A methionine flanked by polar and charged residues sits on a helix at the binding site of the target, pyridoxine/pyridoxamine 5'-phosphate oxidase from Cupriavidus metallidurans. A helical minibinder of 94 residues lies across this helix and the neighbouring strands and loops. All structures and effects on binding here are computational predictions, not measurements.

Target sequence: MTQLADLRRNYMLSALSETDVAPDPIRQFQSWFDEAMQAKLPEPNAMTLATVGADGQPSARIVLLKGMDADGFTFFTNYESRKGVDLLANPRAALLFHWVQLERQIRVEGIVEKVEDAESDAYYASRPLGSRLGAWASEQSREVAGRDVIEAREADFRNKFGENPPRPPHWGGYRLKPTWIEFWQGRPSRLHDRIAYRQNADGNWQIVRLSP

Starting binder: SIEEQIRALEAREIRLTDGLMKLYNLPMRVKFAFQYDDEYMPSDLEIAPKLAAQGDPEAQAQQKQVAEIEAKIYTLMAQIKQVQARIAELRAML

The two are predicted to dock like this:
Amino acid sequence: MTQLADLRRNYMLSALSETDVAPDPIRQFQSWFDEAMQAKLPEPNAMTLATVGADGQPSARIVLLKGMDADGFTFFTNYESRKGVDLLANPRAALLFHWVQLERQIRVEGIVEKVEDAESDAYYASRPLGSRLGAWASEQSREVAGRDVIEAREADFRNKFGENPPRPPHWGGYRLKPTWIEFWQGRPSRLHDRIAYRQNADGNWQIVRLSP
Amino acid sequence: SIEEQIRALEAREIRLTDGLMKLYNLPMRVKFAFQYDDEYMPSDLEIAPKLAAQGDPEAQAQQKQVAEIEAKIYTLMAQIKQVQARIAELRAML
């Protein structure tokens, strides 16, 4: 307990310098994710996903990061939900990680595309039966008469598919390929450290400091 | 030479760091596999532990798998820190 509280305090009070960060923003994200894991944050992969539809209206909700690599940030969803409809119309999106215990934010902007079917199939198949049937039963973001309707649909799909439902065509993964990532470290002085990576036309990253 | 030792350790650091990044994908998926839908709520962290305490064998297996993956993650983090510390020592000798 005391050691964990001290570790969280050390990260909360740390400075962020443009000369000390990794040249690659995914590596820098991993470095901060390592620290969040060491500090035992309960859900460091929880993130706000912001989308914009054809009408220009922003929409946001909290989802979970389900993968990170050199190609970007992966999450899984219902493609026919509000976020899915938005992304079909406009693949631009933003992610926000808010690690309140460390006075940190990570702000990501980029372009979203679906992951390969094999990746979506593999993750879907790995989930408990109830979660797999739930993906068939829920018309996410749409009006329903009540919870009874969802439970009835789940039972119907259990009868139809047994214990081996296939992945629904409306359920799968997205990957956001970043073009901008900002690392935000709160400071007691209120002169917060804001270090951003901007992707150049050649695919390389420029590191800049932003005014707090 | 000291420079050759640094290059070898830097290559090892890259391999370990790549391995850790890939390893993170497992707990992100396994820890939250019992999530009903994709939109997060804090009680999602409690679903599998509660089912496991009630005797659900799939949830018990998931809890064991998460613990095993997290142990590997922390071991790998310690290895990376050890390599980084050795690099710093060698650089100080230049």

Each variant carries mutations in the binder and is compared with the reference, the best design so far.

Predicted binding with valine in place of Met21 deteriorates sharply. This first-helix methionine rests against target Ile26, Gln30, Met68 and Asp69. Short, branched valine probably cannot fill that space, and the variant cannot be placed reliably on the target.

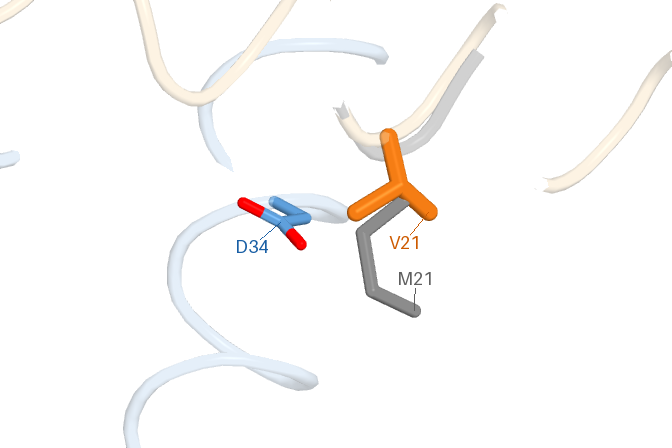
Valine in place of Met21 near target Asp34, with the old binder overlaid on the new pose, the old side chain gray, the new orange and target residues blue. The close-ups each come from a single predicted structure, whose polar contacts are dashed; the text goes by what most predictions agree on, which may be fewer bonds.

Should the binder carry valine in place of Lys31, isoleucine in place of Gln35 and tyrosine in place of Asp38, its predicted affinity falls steeply. Val31 meets target Leu64, but loop position 35 loses backbone hydrogen bonds to target Arg127 and Ser131. Tyr38 trades polar links to target Thr77, Lys83 and Gln140 for contacts around Ala135 and Trp171. The lost loop bonds may matter, though no single mutation can be blamed.

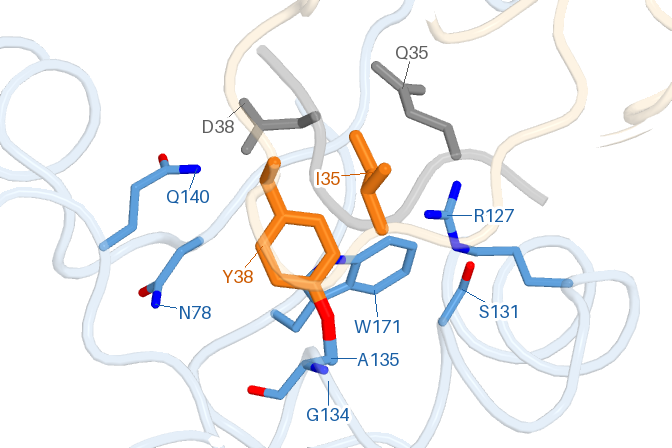
Tyrosine in place of Asp38 and isoleucine in place of Gln35, with target Arg127, Ser131, Ala135 and Trp171.

With tyrosine in place of Asn25, modelled binding should persist about unchanged. Both residues touch target Gly67 and hydrogen-bond to the Met68 backbone. Tyrosine's extra bond to target Asp69 brings no evident benefit, and asparagine stays.

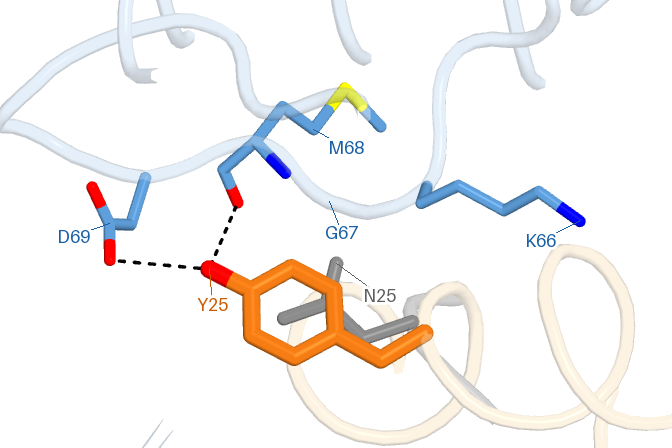
Tyrosine in place of Asn25, with target Gly67, Met68 and Asp69.

Aspartate in place of Tyr74 is predicted to make the binder far less potent. On the third helix, tyrosine covers target Met37 and hydrogen-bonds to its backbone and to Lys40. Aspartate leaves the binding pose uncertain, perhaps because this reference depends on contacts that a short carboxylate cannot supply.

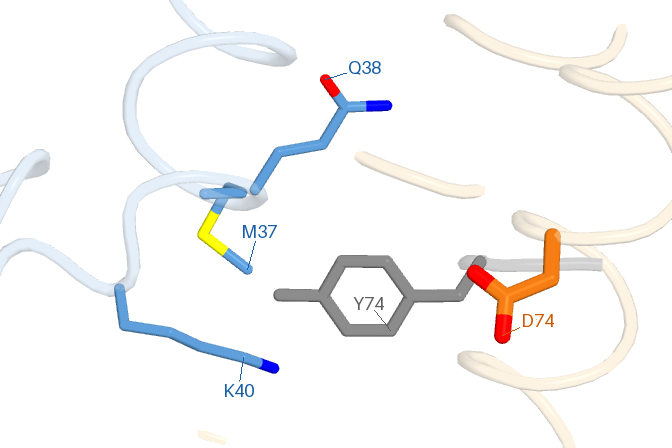
Aspartate in place of Tyr74, with target Met37, Gln38 and Lys40.

With leucine in place of Met77, the binder is expected to bind more tightly. This third-helix position keeps target Asp34 and Gln38 but loses Met37, so the contacts do not explain the gain. Leucine's lower flexibility may help. The variant becomes the reference.

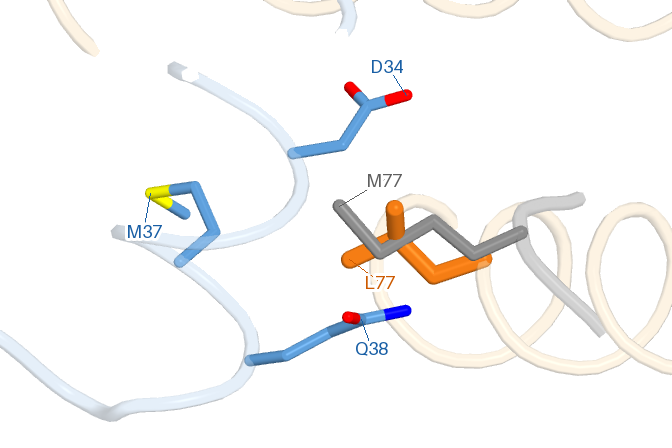
Leucine in place of Met77, with target Asp34, Met37 and Gln38.

For asparagine in place of Thr17, the prediction is that binding holds. The hydrogen bond to target Gln30 comes from the binder's backbone, which either residue provides. The reference keeps threonine.

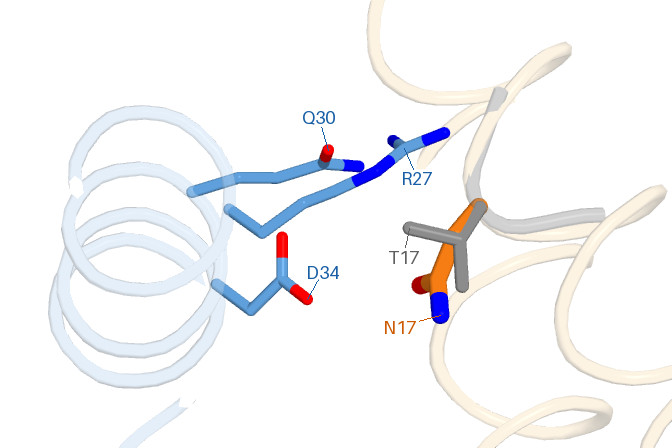
Asparagine in place of Thr17, with target Arg27, Gln30 and Asp34.

Computed binding with glutamine in place of Asn25, lysine in place of Met28 and histidine in place of Asp38 deteriorates greatly. Gln25 loses the bond to the target's Met68 backbone, and His38 lacks the salt bridge to target Lys83. Lys28 gives up methionine's packing against target Phe33, Asn45, Leu65 and Lys66, a partly hydrophobic patch that plausibly disfavors charge. The whole pose shifts, and the individual effects cannot be separated.

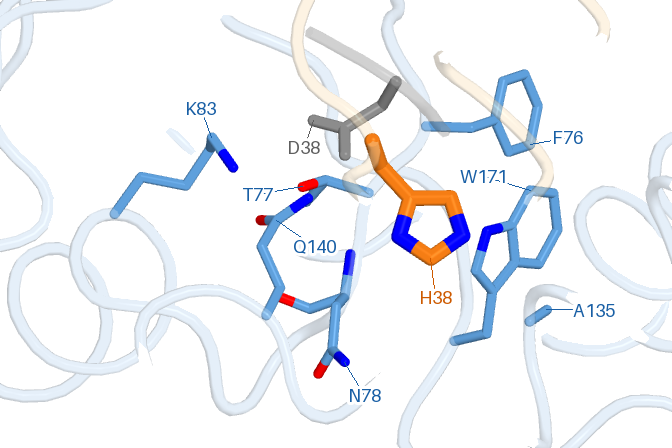
Histidine in place of Asp38, with target Thr77, Asn78, Lys83 and Trp171.

Should the binder carry glycine in place of Phe32, methionine in place of Asp38 and phenylalanine in place of Tyr74, its predicted affinity falls slightly. Glycine removes a ring from target Glu43 and Leu64. Met38 exchanges polar bonds for packing against target Phe76, Thr77 and Trp171, while Phe74 still covers target Met37 and Lys40 without a hydrogen bond. New backbone bonds from binder Met28 and Arg29 may cushion the losses.

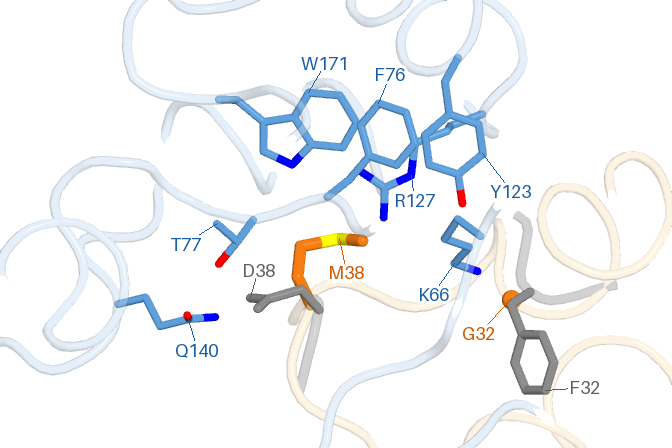
Methionine in place of Asp38 and glycine in place of Phe32, with target Lys66, Phe76, Thr77 and Trp171.

With isoleucine in place of Leu77, modelled binding should weaken a little. Both isomers touch target Asp34 and Gln38, so the contacts offer no clear reason. Isoleucine branches next to the backbone, which may suit the helix less well. Leucine stays.

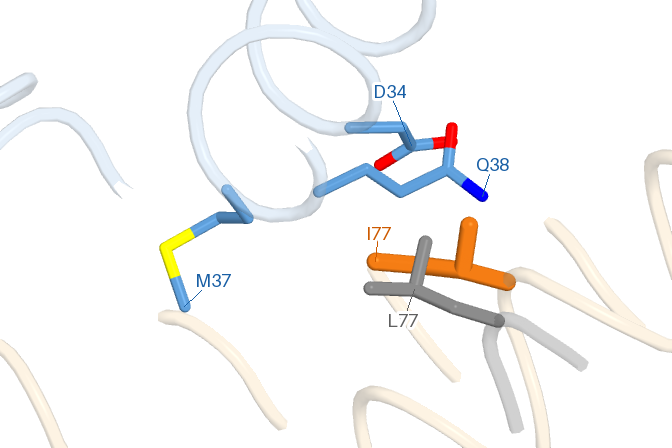
Isoleucine in place of Leu77, with target Asp34, Met37 and Gln38.

Glutamate in place of Ile14, asparagine in place of Thr17 and lysine in place of Ile80 are predicted to make the binder more potent. Neither isoleucine has a consistent partner, whereas Glu14 forms a salt bridge with target Arg27 and Lys80 forms one with target Asp34. Asn17 keeps its backbone bond and also touches Arg27. Since it was neutral alone, the charge pairs are the likelier cause. All three mutations enter the reference.

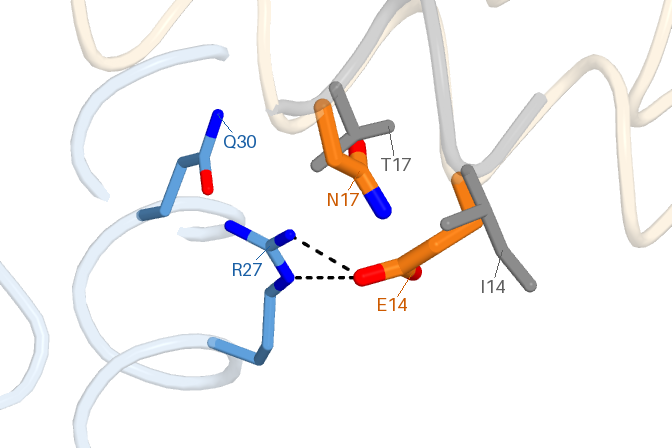
Asparagine in place of Thr17 and glutamate in place of Ile14, with target Arg27 and Gln30.

With tryptophan in place of Pro27, the binder is expected to bind more tightly. Proline makes no lasting contact, while the indole ring lies against target Met37 and Pro44. Covering these nonpolar groups probably helps, as may removing a proline from the first helix. Trp27 is carried forward.

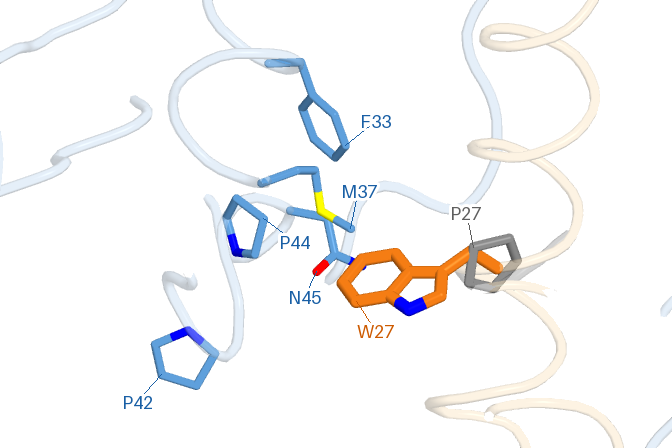
Tryptophan in place of Pro27, with target Phe33, Met37 and Pro44.

For glutamate in place of Asp18, alanine in place of Gln35 and glutamate in place of Tyr74, the prediction is that binding holds. Position 18 loses its salt bridge to target Arg27, position 35 loses hydrogen bonds to target Lys66, Arg127 and Ser131, and position 74 disengages. New salt bridges from binder Asp37 to target Lys66 and Arg127 may compensate. The reference is unchanged.

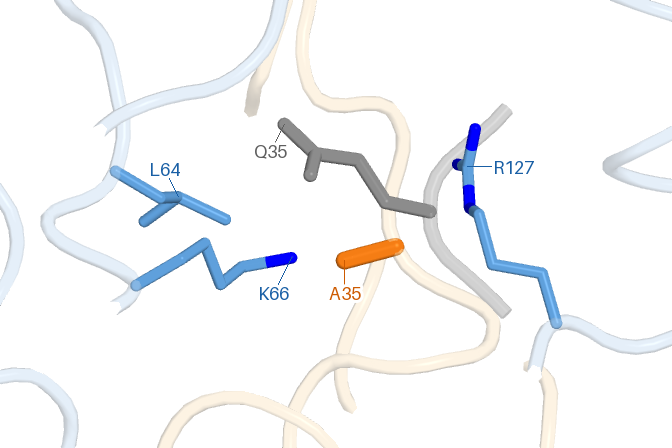
Alanine in place of Gln35, with target Leu64, Lys66 and Arg127.

Predicted binding with only glutamate in place of Tyr74 remains comparable. A salt bridge to target Lys40 replaces tyrosine's contacts with Met37 and Lys40. The contrast with aspartate may reflect glutamate's longer reach, or a reference now supported by other contacts, including Trp27 on target Met37. Tyrosine stays.

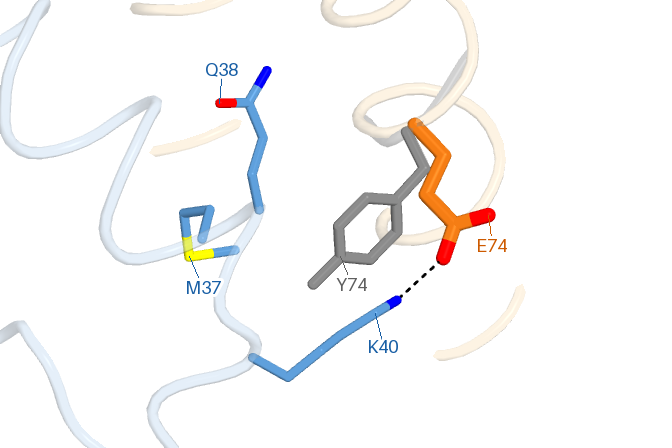
Glutamate in place of Tyr74, with target Met37, Gln38 and Lys40.

Should the binder carry tyrosine in place of Arg29, isoleucine in place of Phe32 and valine in place of Ala33, its computed affinity holds steady. Tyr29 retains target Tyr123 but loses Lys66, Phe76 and the Glu119 salt bridge. Ile32 keeps target Glu43 and Leu64 and bonds through its backbone to Lys66, while Val33 adds packing against target Pro128. Gains and losses seem to cancel, and the reference stands.

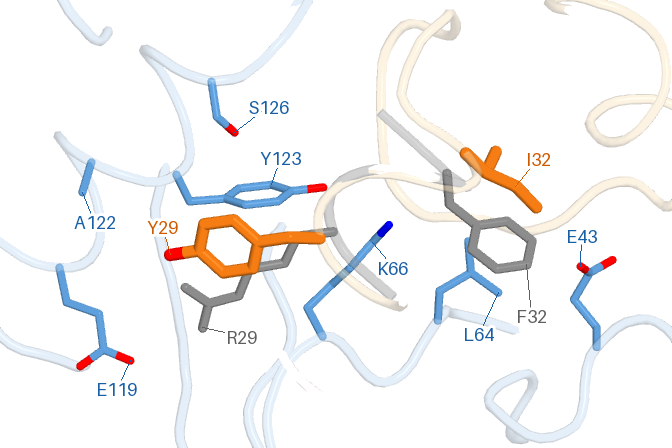
Tyrosine in place of Arg29 and isoleucine in place of Phe32, with target Leu64, Lys66, Glu119 and Tyr123.

With methionine in place of Phe34, phenylalanine in place of Glu58 and tryptophan in place of Ile73, modelled binding should weaken. Met34 still meets target Pro128. Phe58 gains target Arg127 but loses a hydrogen bond to the Leu129 backbone, and Trp73 extends from target Met37 to Gln38. Binder Ala33 and Tyr74 also lose hydrogen bonds, suggesting that the added bulk disturbs the fit, though no mutation is tested alone.

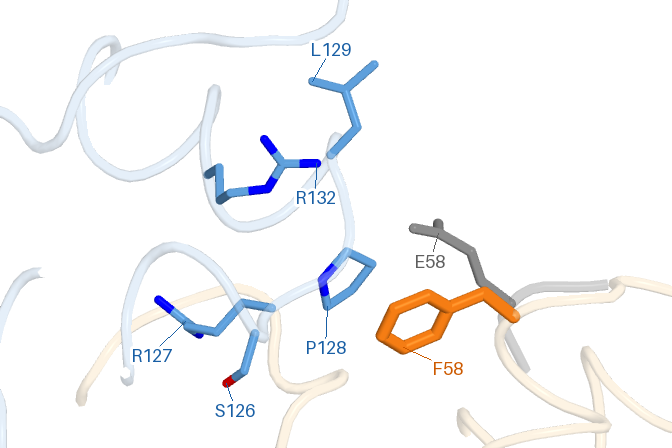
Phenylalanine in place of Glu58, with target Arg127, Pro128 and Leu129.

The best design overall carries Glu14, Asn17, Trp27, Leu77 and Lys80, and is predicted to bind far better than the start.

Final binder: SIEEQIRALEAREERLNDGLMKLYNLWMRVKFAFQYDDEYMPSDLEIAPKLAAQGDPEAQAQQKQVAEIEAKIYTLLAQKKQVQARIAELRAML

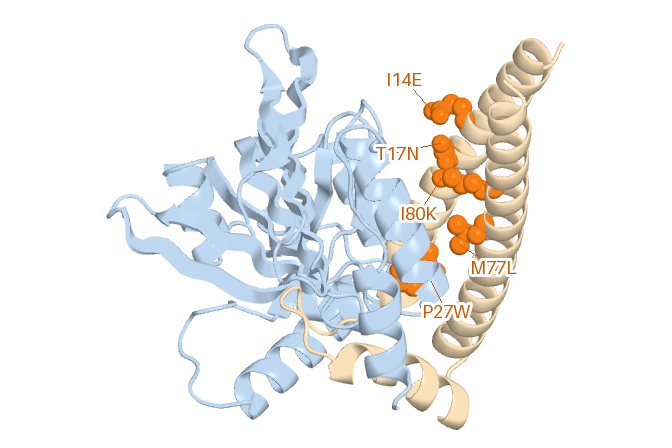
The final complex, with the target pale blue, the binder pale orange and side chains that differ from the start as orange spheres.

The predictions favor a binder whose first helix offers large nonpolar side chains: methionine at 21 against target Met68, tryptophan at 27 against target Met37 and Pro44, and probably methionine at 28. Around these they favor complementary charges, with an acid at 14 facing target Arg27 and a base at 80 facing target Asp34, although these are tested only together. Leucine is preferred at 77. Position 74 accepts tyrosine or, in the improved binder, glutamate, and position 25 accepts asparagine or tyrosine, both bonding to the target's Met68 backbone. Binder Tyr24 and Tyr40 make extensive contacts but remain untested.

The predictions argue against valine at 21, aspartate at 74 and, mildly, isoleucine at 77. With less certainty, because the mutations come in groups, they also discourage lysine at 28, bulky rings at 58 and 73, and replacing Asp38.